Side-chain preferences of a minibinder against a SocA-like Panacea domain

A lysine projects from a loop of the target, beside an isoleucine and a proline-tyrosine pair from the start of the chain. The target is the antitoxin SocA-like Panacea domain-containing protein of Candidatus Atribacteria bacterium CG2_30_33_13, and the binder is a helical protein of 65 residues. Every structure and binding outcome described here is computed, and none comes from measurement.

Target sequence: MIPYREEKRENAMCYFATEHCNKTGRYLSQTILFKYLAYLDFLSLKDIGKPALEFEYKAMVNGPVPHELYNERRNYKSRLVEFISRGNGKYIIKAKENANLDYFSKYEIEKMDELVKKYADPNKAEKENTDKICDDIHKDVRAYDVAYKKKKNSIIEYKDTFKNIFSKKECELSPIEENFLLYLH

Starting binder sequence: MKRITVKEIAEAVETFKEYVKTMDPDEAVLKALKKHNVTHPLDIKMVIMFSADYLVEQWRKGELQ

Co-folded model of the target and the binder:
Amino acid sequence: MIPYREEKRENAMCYFATEHCNKTGRYLSQTILFKYLAYLDFLSLKDIGKPALEFEYKAMVNGPVPHELYNERRNYKSRLVEFISRGNGKYIIKAKENANLDYFSKYEIEKMDELVKKYADPNKAEKENTDKICDDIHKDVRAYDVAYKKKKNSIIEYKDTFKNIFSKKECELSPIEENFLLYLH
Amino acid sequence: MKRITVKEIAEAVETFKEYVKTMDPDEAVLKALKKHNVTHPLDIKMVIMFSADYLVEQWRKGELQ
């Protein structure tokens, strides 16, 4: 389990809700939130070797879904963020306080900022922003593709970010792969 | 053993970043833990993990150049 997991999850959701709203003038939708969370985790796996937030994702048809967070939406309790129902299973996310970024590495802060800059486009409808991030995740996230092709709606395995990592000799591992094996230990 | 804060963890990691310039990473992390009197197993794990993250980030920057 990563250090400060719950604090990081709450502050990341708070950051995305605040910054997405600031850039677009619109409240962050649940759908875009879930894609921000997933992309941050899988980019962090690819680039550093461990997840930033450590959510468990299902490989749904429209991309990764953090299934435990999804199931908790109606009863989600936090000092930092609020899930607000708009009916018909749709939610928006509002920040209640400023995010505390002390829980994040420089890489994680830069990556969260890059995600908002790329996908919170004020000149596009929210559906277009959603479609763009979903399309990019489908192309870029190997672990999602592996899980989806094996069985729809299955759990995405973090190890599938890396090709054949458990059959490599120690001398064949990249520093990223070594860091992932350290994370698992 | 007394737990330390996330800011105190970060301070130990900053010391690691200094030490690793002149010594082996394993030696650098042990020296940083000793200097900051980091004793709780969970805090030791966090300093080690954040130090490893830093080395990977530095390697990644060198690879992209």
């Amino acid at each position: 389990m990563i250090p400060y997991r719950e604090e990081k999850r709450e502050n990341a959701m708070c950051y995305f809700a605040t910054e997405h709203c600031n850039k677009t003038g619109r409240y962050l939708s649940q759908t875009i939130l879930f894609k921000y969370l997933a992309y941050l985790d899988f980019l962090s796996l690819k680039d550093i070797g461990k997840p930033a937030l450590e959510f468990e994702y299902k490989a749904m048809v429209n991309g990764p879904v953090p299934h435990e967070l999804y199931n908790e939406r109606r009863n989600y309790k936090s000092r930092l963020v609020e899930f607000i129902s708009r009916g018909n299973g749709k939610y928006i996310i509002k920040a209640k306080e400023n995010a505390n970024l002390d829980y994040f590495s420089k890489y994680e802060i830069e990556k969260m900022d890059e995600l908002v800059k790329k996908y919170a486009d004020p000149n596009k409808a929210e559906k277009e922003n959603t479609d763009k991030i979903c399309d990019d995740i489908h192309k870029d996230v190997r672990a999602y593709d592996v899980a989806y092709k094996k069985k729809k709606n299955s759990i995405i395995e973090y190890k599938d970010t890396f090709k054949n990592i458990f059959s490599k000799k120690e001398c064949e591992l990249s520093p990223i792969e070594e860091n992932f094996l350290l994370y698992l230990h | 053993m007394k737990r330390i804060t996330v800011k105190e963890i970060a301070e130990a990691v900053e010391t690691f970043k200094e030490y690793v310039k002149t010594m082996d990473p394993d030696e650098a992390v042990l020296k940083a833990l000793k200097k900051h009197n980091v004793t709780h197993p969970l805090d030791i794990k966090m300093v080690i993990m954040f130090s490893a993250d830093y080395l990977v980030e530095q390697w990644r920057k060198g690879e992209l150049q």

That lysine, K50 of the target, faces binder helix 3, while binder helix 1 lies against the target's Y4 and Y103. Each trial modifies the parent sequence, the best design up to that point, and is compared with it.

The first trial is D53->Y. This helix 3 aspartate packs against the target's I48, forms a salt bridge with K50 and hydrogen bonds to N179. Predicted affinity decreases sharply. No reliable binding pose emerges, plausibly because a bulky, uncharged ring cannot reproduce these short polar contacts.

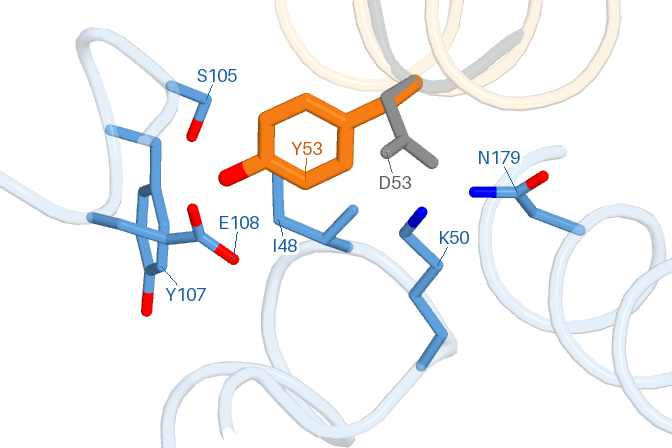
D53->Y laid onto the parent pose near target I48, K50 and N179, with the old side chain gray, the new one orange and target residues blue. In every panel, a dashed line is a polar contact in that particular model; the text follows the consensus of the predictions, so the two can differ.

The second trial combines T5->I + W59->V + R60->K. The binder's T5 grazes target Y4, W59 rests on P175 and I176, and R60 pairs with D47. The variant is a much poorer predicted binder and has no dependable pose. Losing the broad tryptophan surface is a likely cause, although the replacements cannot be separated.

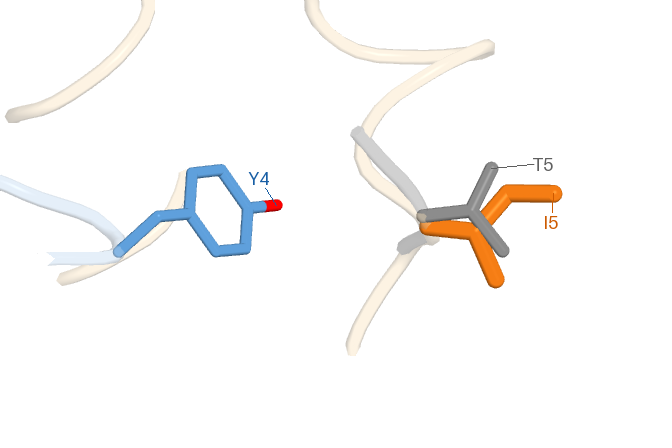
T5->I laid onto the parent pose beside target Y4.

In the third trial, V6->P + A10->K + M46->F, the original V6 contacts target Y4 and Y103, A10 has no stable partner, and M46 lies on P3 and Y4. The modelled interaction gets much stronger, and all three replacements enter the parent sequence. P6 adds contact with target D102, while K10 packs on D102 and hydrogen bonds to the backbone of L101 and F104. F46 keeps the methionine's partners, and the binder's F50 now meets target Y4. Backbone bonding and aromatic packing may both contribute.

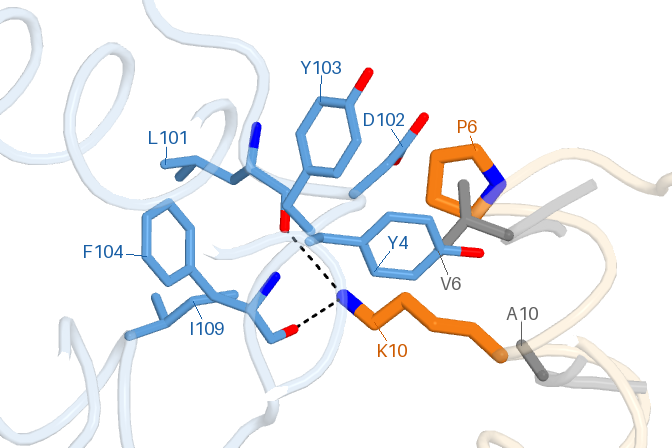
V6->P and A10->K with target Y4 and L101 to F104.

The fourth trial, K7->E + F46->Y + D53->E, alters a lysine that brushes target D102, the ring on P3 and Y4, and the aspartate paired with K50. The combination is expected to reduce affinity. Y46 preserves the packing, but E7 has no lasting contact. E53 retains the salt bridge and trades the N179 hydrogen bond for one to S105, approaching target E108. Repulsion from this acidic surface may explain the decline.

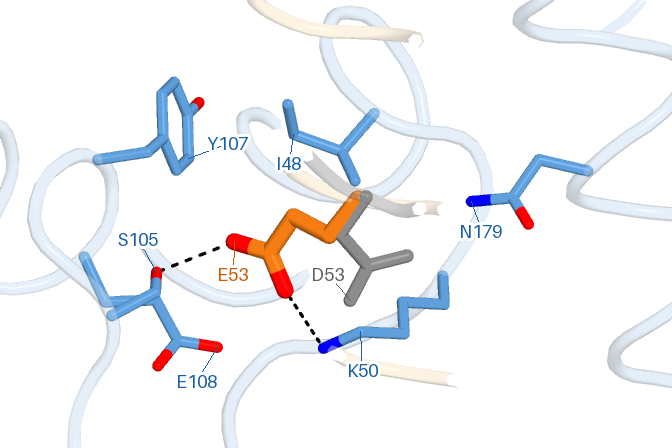
D53->E among target I48, K50, S105, E108 and N179.

The fifth trial makes M49->Y + A52->Q + D53->N in helix 3. M49 touches target P3, A52 only skims N179, and D53 bonds to K50 and N179. Predicted affinity increases, and the set is carried forward. Y49 spreads over target I2, P3 and K50, Q52 hydrogen bonds to K50, and N53 hydrogen bonds to both K50 and N179. Wider packing and neutral amides apparently compensate for the lost salt bridge.

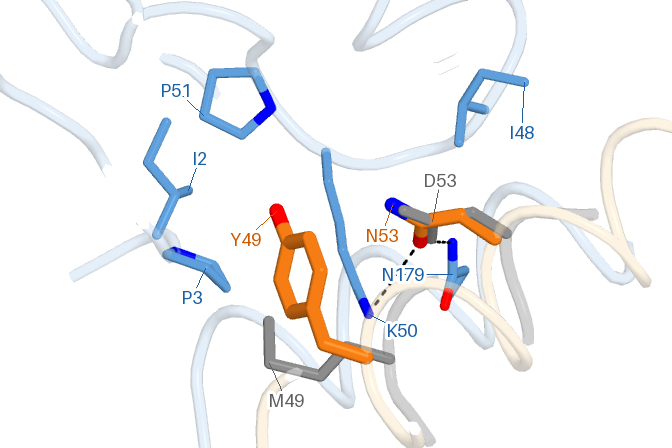
D53->N and M49->Y with target I2, P3, I48, K50 and N179.

The sixth trial is T5->V + K7->E + Q52->K. T5 and K7 lightly touch target Y4 and D102, respectively, and Q52 bonds to K50. These replacements are predicted to be strongly deleterious. The pose becomes uncertain, perhaps because they put a lysine beside target K50 and a glutamate beside D102.

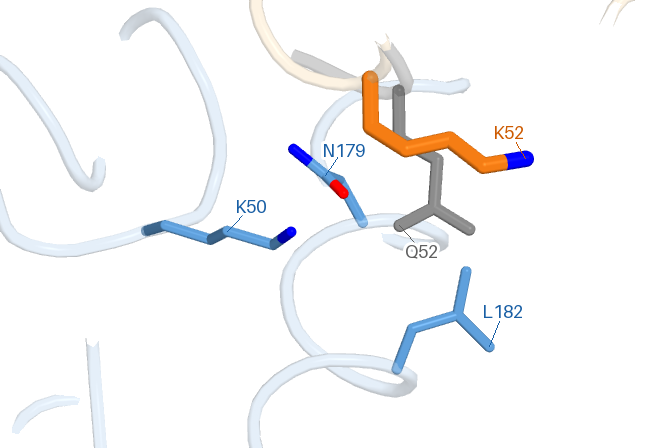
Q52->K near target K50, N179 and L182.

The seventh trial introduces I9->A + F46->W + Q52->M, where I9 grazes target Y4, F46 covers P3 and Y4, and Q52 bonds to K50. The modelled interaction gets much weaker. W46 keeps P3 but loses Y4, and methionine cannot replace the amide's hydrogen bond. Either loss could matter, as could shortening I9.

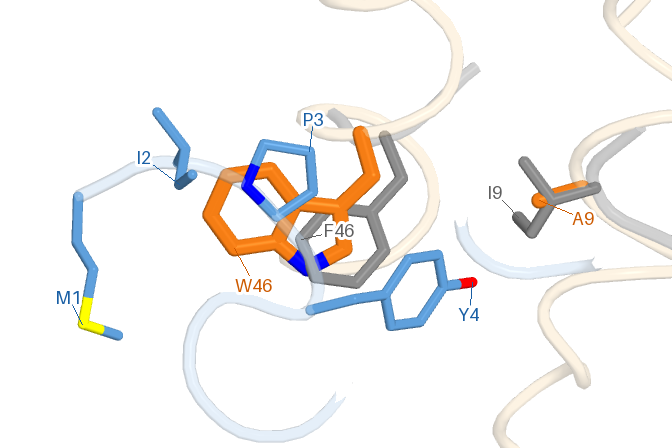
F46->W and I9->A against target M1 to Y4.

The eighth trial, V56->K, replaces a valine nestled among target I48, P175, I176 and N179. A large decrease in affinity is predicted, with no trustworthy pose. This mostly nonpolar recess probably cannot accommodate a long, charged side chain.

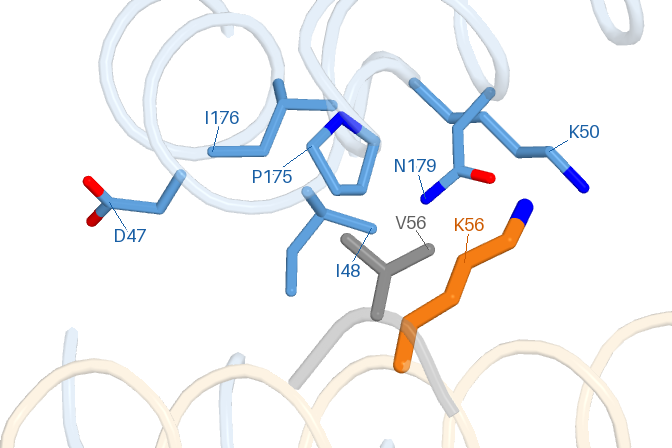
V56->K among target I48, P175, I176 and N179.

The ninth trial is K10->L + F46->Y + Y49->F. K10 contacts target D102 and the F104 backbone, while the two rings cover P3 and its neighbors. The combination is predicted to be neutral and is not retained. Both rings keep their partners, suggesting that their hydroxyl groups matter little. L10 still packs on D102 without the backbone bond, so that bond seems dispensable here.

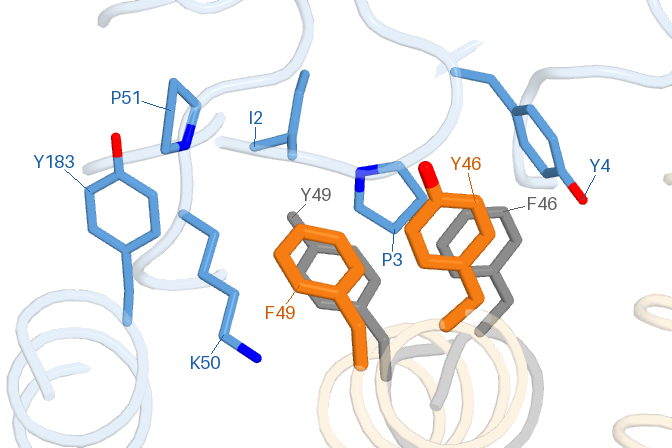
Y49->F and F46->Y with target I2, P3, Y4 and K50.

The tenth trial, F50->Y, concerns the binder ring lying on target P3 and Y4. Predicted affinity is essentially unchanged, and the parent sequence stands. Y50 gives up Y4 but hydrogen bonds to the Y103 backbone, possibly an even exchange.

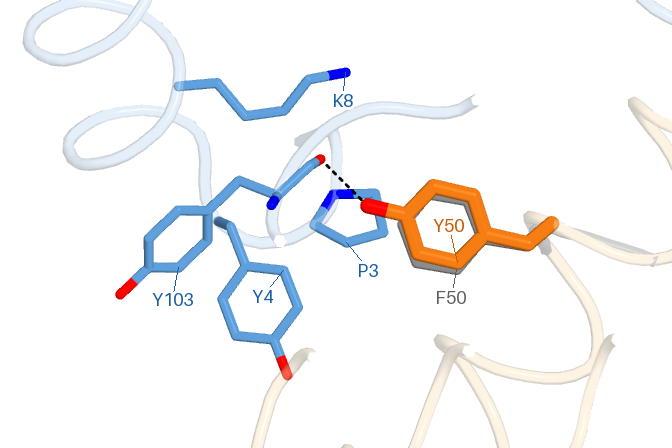
F50->Y near target P3, Y4 and Y103.

The eleventh trial, K17->E, reverses the charge of a helix 1 residue with no persistent target contact. The variant is a better predicted binder and becomes the parent sequence. E17 forms a salt bridge with target K106, and the binder's K61 no longer sits close to that lysine. Improved charge complementarity is the likely reason.

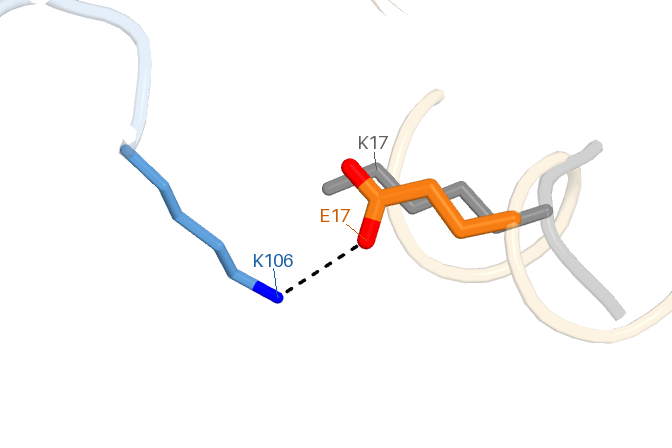
K17->E beside target K106.

In the twelfth trial, E14->S + F46->S + E57->K, the original E14 just reaches target K106, F46 covers P3 and Y4, and E57 lies on I48 and Y107 near E110. The modelled interaction gets weaker. K57 gains a salt bridge with E110 but leaves I48, while S46 loses Y4 and S14 has no steady partner. The lost contacts may outweigh the new charge pair.

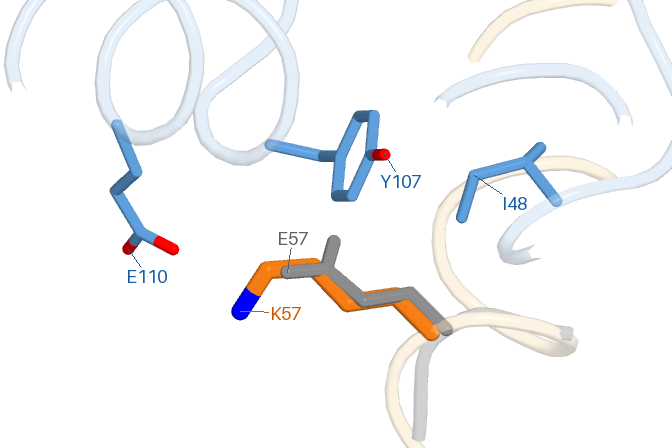
E57->K with target I48, Y107 and E110.

The thirteenth trial combines P6->W + F50->M + N53->Y. P6 contacts target Y4, D102 and Y103, binder F50 covers P3 and Y4, and N53 links K50 and N179. The set is expected to reduce affinity greatly. W6 keeps its partners, but M50 shifts to target F104 and S105, and Y53 abandons K50 and N179 to bond with S44 and E108. As in the first trial, tyrosine seems ill suited to position 53, though here it is not isolated.

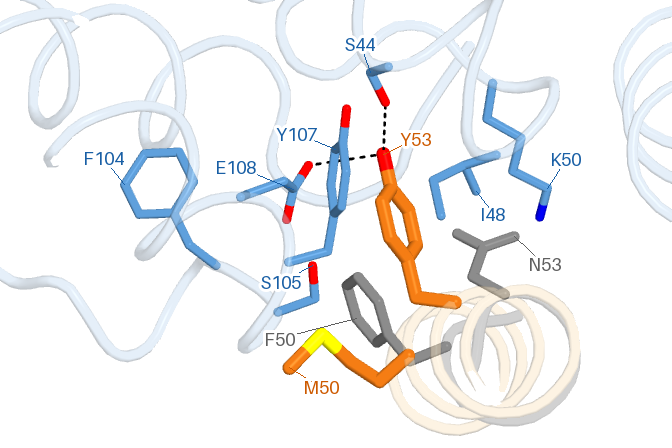
N53->Y and F50->M near target S44, K50, F104, S105 and E108.

The fourteenth trial, K7->M, replaces a lysine now packed against target D102. The predicted effect is neutral, and K7 stays. Methionine makes the same contact, which suggests that the positive charge is not essential.

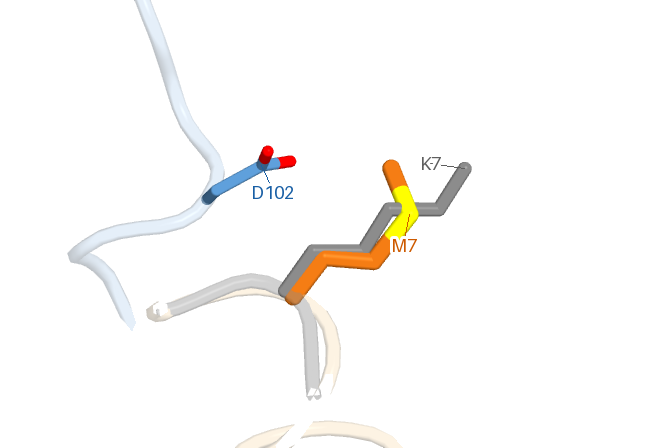
K7->M beside target D102.

The fifteenth trial is K10->R + N53->G + E57->T. K10 bonds to the target's F104 backbone, N53 to K50 and N179, and E57 packs on I48 and Y107. Predicted affinity decreases. R10 exchanges the backbone bond for a salt bridge with D102, and T57 keeps its packing partners. Glycine forfeits both hydrogen bonds at position 53, making it the most plausible cause.

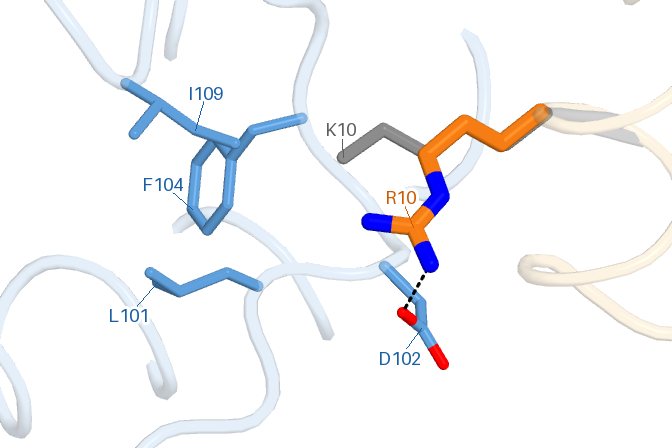
K10->R with target L101, D102, F104 and I109.

The best design is therefore the parent sequence from the eleventh trial, carrying V6->P + A10->K + K17->E + M46->F + M49->Y + A52->Q + D53->N. It is a far better predicted binder than the starting design, and its interface is modelled with confidence.

Final binder sequence: MKRITPKEIKEAVETFEEYVKTMDPDEAVLKALKKHNVTHPLDIKFVIYFSQNYLVEQWRKGELQ

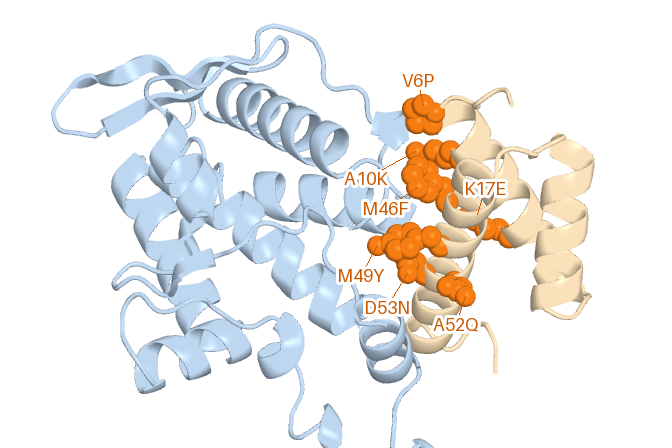
The final complex, with the target pale blue, the binder pale orange and side chains that differ from the start as orange spheres.

Against this target, the predictions favor phenylalanine or tyrosine at binder positions 46, 49 and 50, covering the target's P3 and its neighbors. They favor a short polar residue at 53, with asparagine linking target K50 and N179, alongside glutamine at 52. A compact nonpolar residue suits position 56, and the best design keeps W59 on target P175 and I176 and R60 against D47. In helix 1, the preferred set is proline at 6, long side chains at 7 and 10 that need not be charged, and glutamate at 17 opposite target K106.

The clearest things to avoid are tyrosine at 53 and lysine at 56, each predicted to be strongly deleterious alone. Evidence from combined replacements also argues, less firmly, against glutamate at 7, tryptophan or serine at 46, lysine or methionine at 52, glutamate or glycine at 53, and shrinking W59.